Antibody variants against the GST N-terminal domain of FtsZ-localized protein A

An arginine sits where a short loop runs into a strand on the GST N-terminal domain of FtsZ-localized protein A from Caulobacter vibrioides. The site around it includes neighbouring strands and a helix, and the binder facing it is an antibody Fv. All structures and effects on binding here come from computational prediction, not from experiment.

Target: VERTLHHFPLDPASRQVRLALGEKRLPFVEMQVRYWEMPPEFTSLNPSGMPPVLVETKHQRNLVICETRAILEHIEETETEPP

Starting design: VH: EVQLVESGGGLVQPGGSLRLSCAASGFDFFNYMMNWVRQAPGKGLEWVGEIGAKIVLYTTHYAESVKGRFTISRDDSKNSLYLQMNSLKTEDTAVYYCARQNNIINPGQDNIDDDGPWGQGTTVTVSS VL: DIVMTQTPLSLSVTPGQPASISCKSSQSLQSDDGTNYLNWVLQKPGQSPQRLIYEASNRDSGVPDRFSGSGSGTDFTLKISRVEAEDVGVYYCMQDVSRLTFGQGTKLEIK

Binder residues are marked VH or VL, and unmarked residues belong to the target. Numbering is sequential along each chain and follows no antibody scheme. Each step is made on the running best, initially the starting design, and compared with it.

1. What does VH F30->Y + VL Y37->W + VL D96->Q do? Prediction: it probably ranks worse, and is not kept. VH Y30 still rests on the target's P40 and E41, and VL W37 on the arginine, R61. Neutral VL Q96 keeps a backbone hydrogen bond to R61 but loses the aspartate's salt bridge, and the bridge from VL D32 to K58 also goes. Lost charge pairing is a plausible cost, though no swap is isolated.

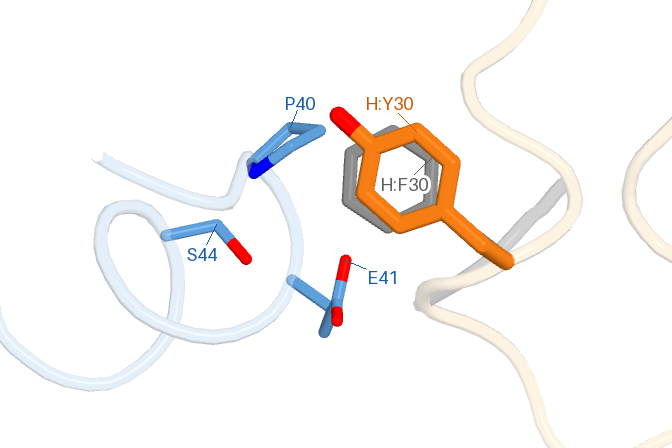
VH F30->Y beside P40, E41 and S44, with the old side chain gray, the new one orange and target residues blue. These views use one predicted model apiece and draw its polar contacts as dashes; the description keeps to bonds found in a majority of the models.

2. How does VL V97->Y fare in CDR-L3? Prediction: the variant is expected to be a stronger binder and becomes the running best. Valine only grazes H59, Q60 and R61, whereas tyrosine lies against H59 and hydrogen-bonds to it. The larger side chain probably helps by reaching across to the target's loop.

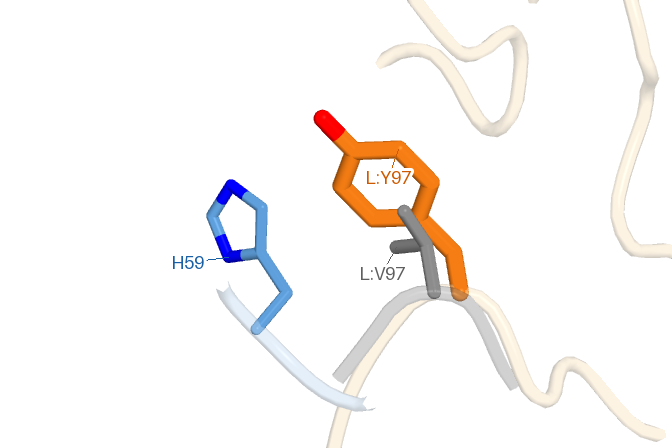
VL V97->Y next to the target's H59.

3. What follows from VH F30->H in CDR-H1? Prediction: it underperforms in silico, so phenylalanine stays. Phenylalanine sits against P40 and E41 on the target's helix, while histidine makes only glancing contact there. A smaller, more polar ring seems a poorer match for proline and the carbon stem of glutamate.

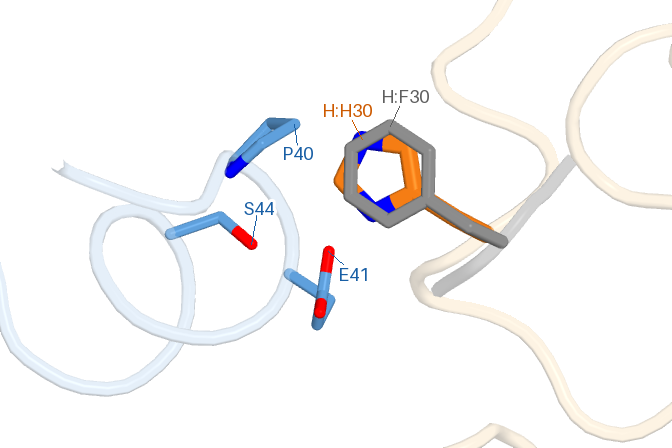
VH F30->H with the target's P40, E41 and S44.

4. And VH F30->Y alone? Prediction: it ranks about the same and is not adopted. Tyrosine covers P40 and E41 as phenylalanine does, suggesting that the six-membered ring matters and the hydroxyl adds little. This swap is therefore an unlikely cause of the result in step 1.

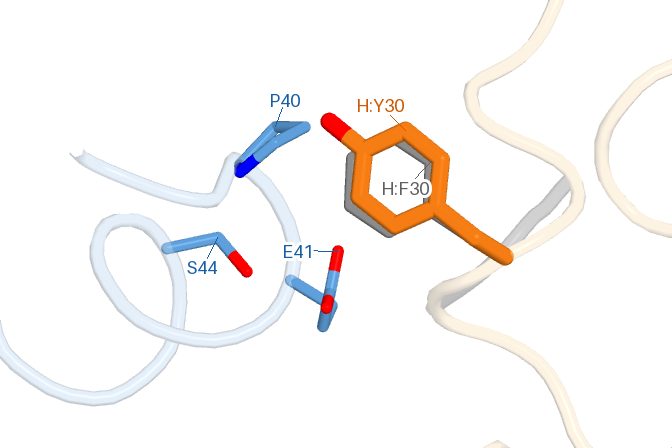
VH F30->Y with the target's P40, E41 and S44.

5. What about VH F30->Y + VH G52->N + VH I104->L? Prediction: the set slightly outperforms the running best in silico, and all three swaps carry forward. In CDR-H2, where glycine has no lasting contact, VH N52 hydrogen-bonds to N62, and nearby VH V56 settles against V55 and N62. VH N103 gives up one of its bonds to N62. VH Y30 and VH L104 keep their predecessors' contacts, with the helix and V64 respectively. The asparagine is a tempting explanation, but it is not tested alone.

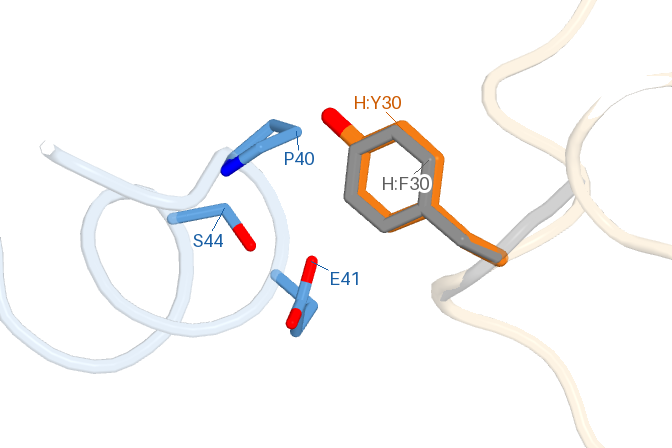
VH F30->Y, shown near the target's P40, E41 and S44.

6. How does VH N106->I in CDR-H3 compare? Prediction: it is level in silico, and asparagine remains. Asparagine leans on V64, while isoleucine only brushes L45 and V64. Greater hydrophobicity apparently brings little unless the side chain fits closely against these nonpolar residues.

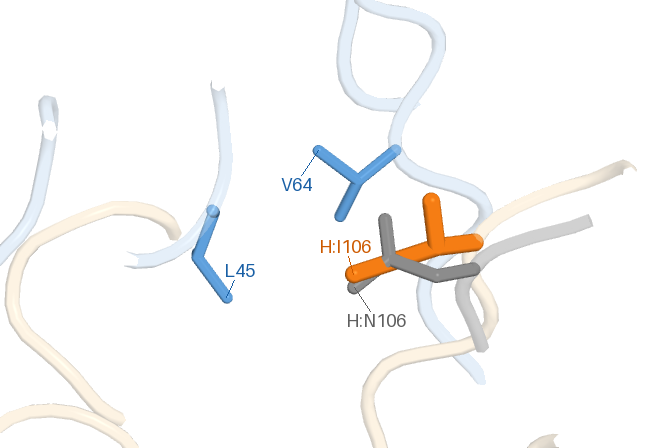
VH N106->I beside the target's L45 and V64.

7. What is the effect of VL Y97->F? Prediction: binding is expected to be about as strong, and tyrosine stays. Removing the hydroxyl removes the hydrogen bond to H59, but the ring still lies against it. This suggests that step 2 owes more to packing, although new hydrogen bonds from VH Q101 and VL S98 to Q60 may compensate here.

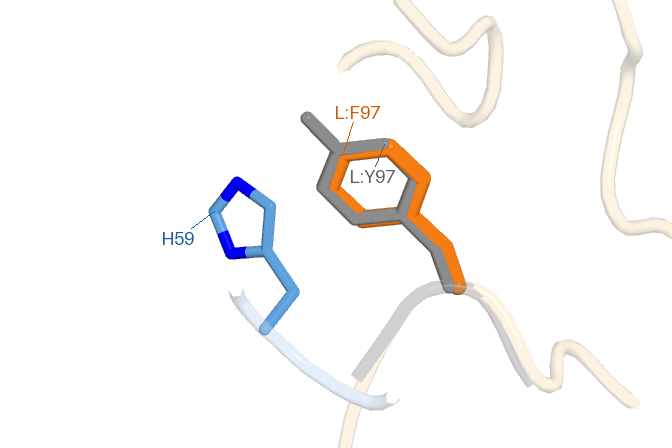
VL Y97->F beside the target's H59.

8. Where does VH N106->W + VL D96->Y + VL Y97->D land? Prediction: it ranks alongside the running best and is set aside. VH W106 keeps the V64 contact, reaches L45 and hydrogen-bonds to that leucine's backbone. VL Y96 loses both bonds to R61, but VL D97 trades the H59 contacts for its own salt bridge to R61. Gains and losses may cancel, with the arginine accepting a negative partner from the adjacent position.

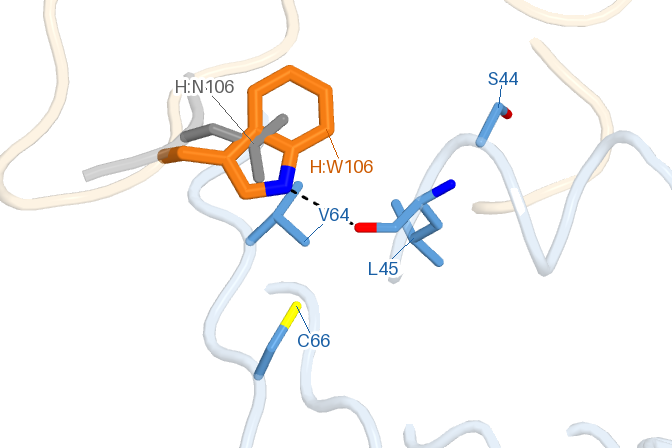
VH N106->W among the target's S44, L45, V64 and C66.

9. What comes of VH Y30->F + VH I55->L + VL Y97->F? Prediction: the rank hardly moves, and none is kept. Both phenylalanines preserve the ring contacts of the tyrosines. VH L55 retains the packing and backbone hydrogen bond at H6 while shifting from L45 toward V55 and V64. This nonpolar surface seems to accommodate more than one shape.

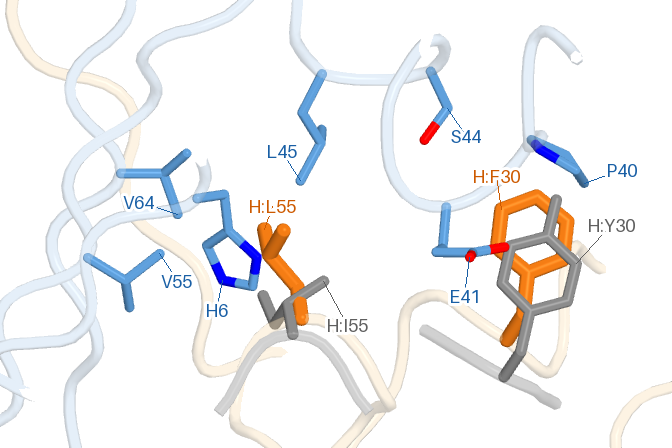
VH I55->L and VH Y30->F with the target's H6, P40, E41, L45, V55 and V64.

10. How does VH N106->L perform? Prediction: this is expected to be a slightly stronger binder, and it becomes the running best. Leucine touches V64 as asparagine does, while VH L104 gains L45 and VH P107 moves from L63 to V64. Leucine branches farther from the backbone than isoleucine, which may let the loop settle on this patch better than in step 6.

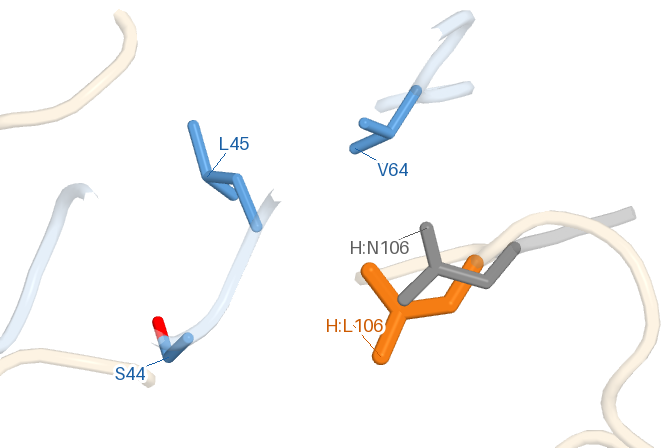
VH N106->L near the target's S44, L45 and V64.

11. What does VL Y37->Q do in CDR-L1? Prediction: it ranks slightly worse and is dropped. Glutamine, like tyrosine, lies against R61, and it adds a hydrogen bond. However, R61 loses its salt bridge with VL D96 and its packing with VH N103. The ring may help hold the arginine where its other partners can reach it.

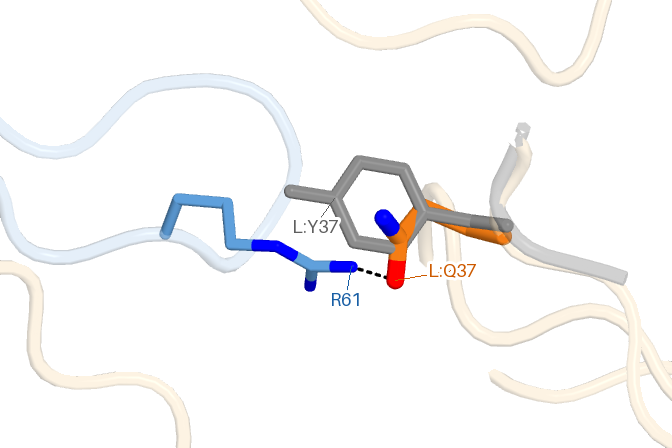
VL Y37->Q beside the target's R61.

12. What happens with VL R99->S? Prediction: it performs about equally in silico, so arginine remains. Either residue only skims Q60, which probably explains why size and charge matter little at this CDR-L3 position. VH L104 loses contact with L45 and V64 without an evident penalty.

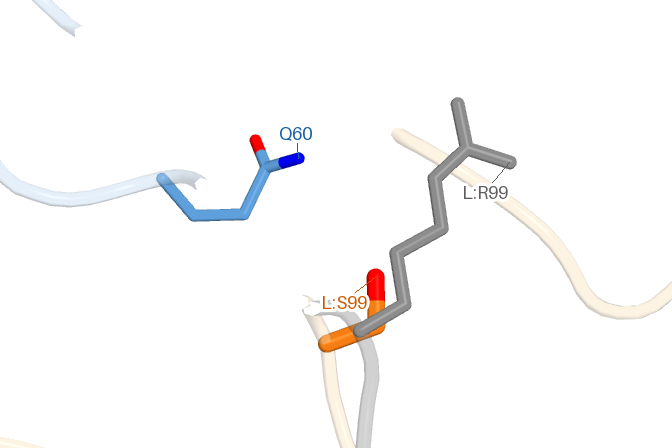
VL R99->S near the target's Q60.

13. How does VH M33->Q + VH I55->F + VH N103->Q rank? Prediction: about level, and the running best stands. VH Q33 replaces packing on Q60 with a hydrogen bond, and VH Q103 turns from R61 toward Q60. VH F55 keeps L45 but exchanges packing on H6 and E41 for V55 and N62. The backbone bonds from VH 55 to H6 and VH 103 to N62 survive, perhaps steadying the interface as side chains rearrange.

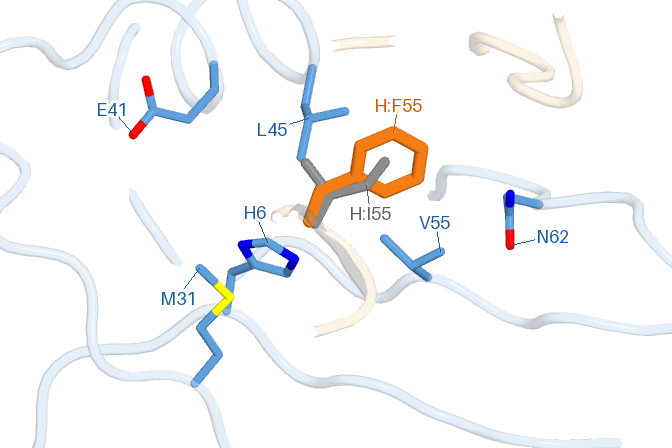
VH I55->F among the target's H6, M31, E41, L45, V55 and N62.

14. What about VH N103->S? Prediction: similar binding is expected, and the swap is not retained. Serine gives up the bond to Q60's backbone and the contact with R61, but keeps the backbone pairing with N62 and adds a hydrogen bond to it. The main chain may do much of this position's work.

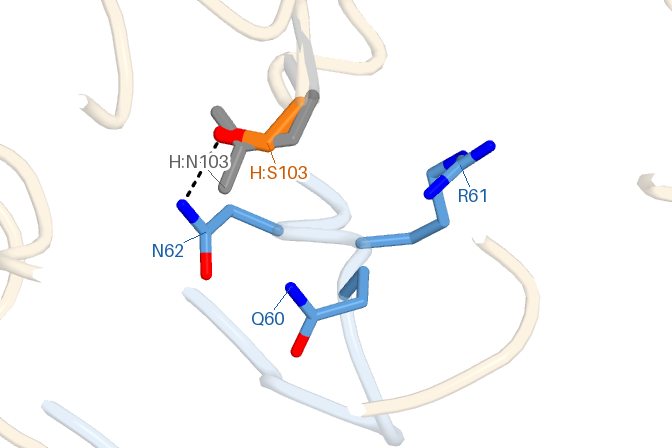
VH N103->S with the target's Q60, R61 and N62.

15. What results from VH A53->L in CDR-H2? Prediction: it ranks slightly better and is carried forward. Alanine has no consistent target contact, and leucine only just reaches N62. The contacts do not explain the gain.

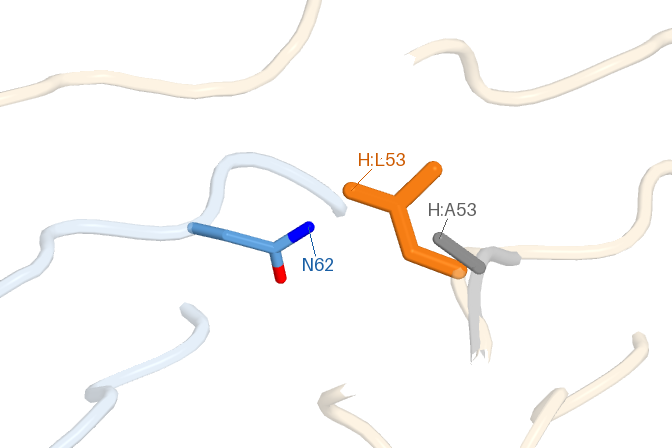
VH A53->L near the target's N62.

16. How does VH N31->S + VH N52->H + VH N103->V fare? Prediction: it slightly underperforms in silico, and the asparagines stay. Each swap removes a hydrogen bond: to S44, N62 and the backbone of Q60, respectively. VH H52 and VH V103 rest against Q60 instead, and VH V56 leaves V55 and N62. Packing may be a poor substitute for these polar bonds, but no single swap can be blamed.

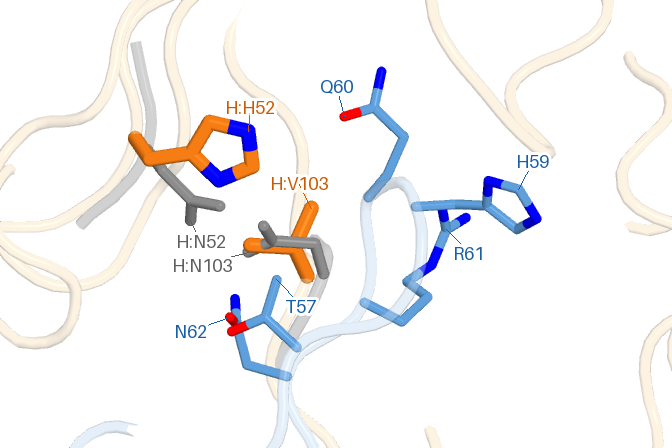
VH N103->V and VH N52->H with the target's T57, H59, Q60, R61 and N62.

17. What is the effect of VH N111->G? Prediction: the ranking is essentially unchanged, and asparagine is retained. Neither residue makes sustained contact with the target, so this CDR-H3 side chain probably contributes little to the interface.

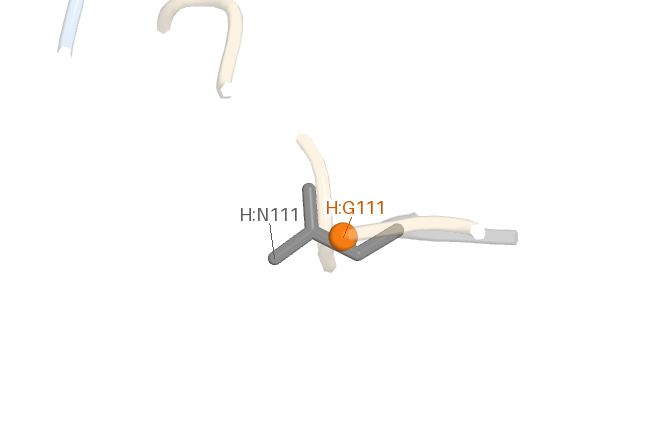
VH N111->G, with no target residue close enough to be drawn.

The overall best is the design from step 15, which ranks far better than the start in silico. It carries VH F30->Y + VH G52->N + VH A53->L + VH I104->L + VH N106->L + VL V97->Y, and its interface is modelled with confidence.

Final design: VH: EVQLVESGGGLVQPGGSLRLSCAASGFDFYNYMMNWVRQAPGKGLEWVGEINLKIVLYTTHYAESVKGRFTISRDDSKNSLYLQMNSLKTEDTAVYYCARQNNLILPGQDNIDDDGPWGQGTTVTVSS VL: DIVMTQTPLSLSVTPGQPASISCKSSQSLQSDDGTNYLNWVLQKPGQSPQRLIYEASNRDSGVPDRFSGSGSGTDFTLKISRVEAEDVGVYYCMQDYSRLTFGQGTKLEIK

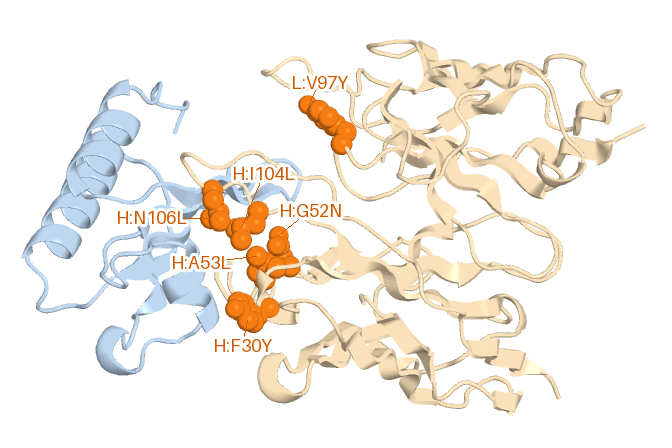
The whole final complex, with the target pale blue, the binder pale orange and side chains that differ from the start as orange spheres.

Against this target, the predictions favor a CDR-H3 that pairs backbone to backbone with N62 and V64 through VH 103 and VH 105, with leucines at VH 104 and VH 106 covering L45 and V64. Around R61 they favor tyrosine at VL 37 and an acidic partner, supplied by VL D96. At VL 97, a ring against H59 is preferred to valine, and tyrosine and phenylalanine serve about equally.

On the helix, the predictions favor phenylalanine or tyrosine at VH 30, accompanied by a hydrogen bond from VH N31 to S44 and a salt bridge from VH K54, which is never varied, to E41. The favored CDR-H2 has asparagine at VH 52 for N62, leucine by a small margin at VH 53, and nonpolar side chains at VH 55 to 57. The changes to avoid, on these predictions, are histidine at VH 30, glutamine at VL 37, replacing the asparagines at VH 31, 52 and 103 together, and probably any swap that leaves R61 without a negative partner.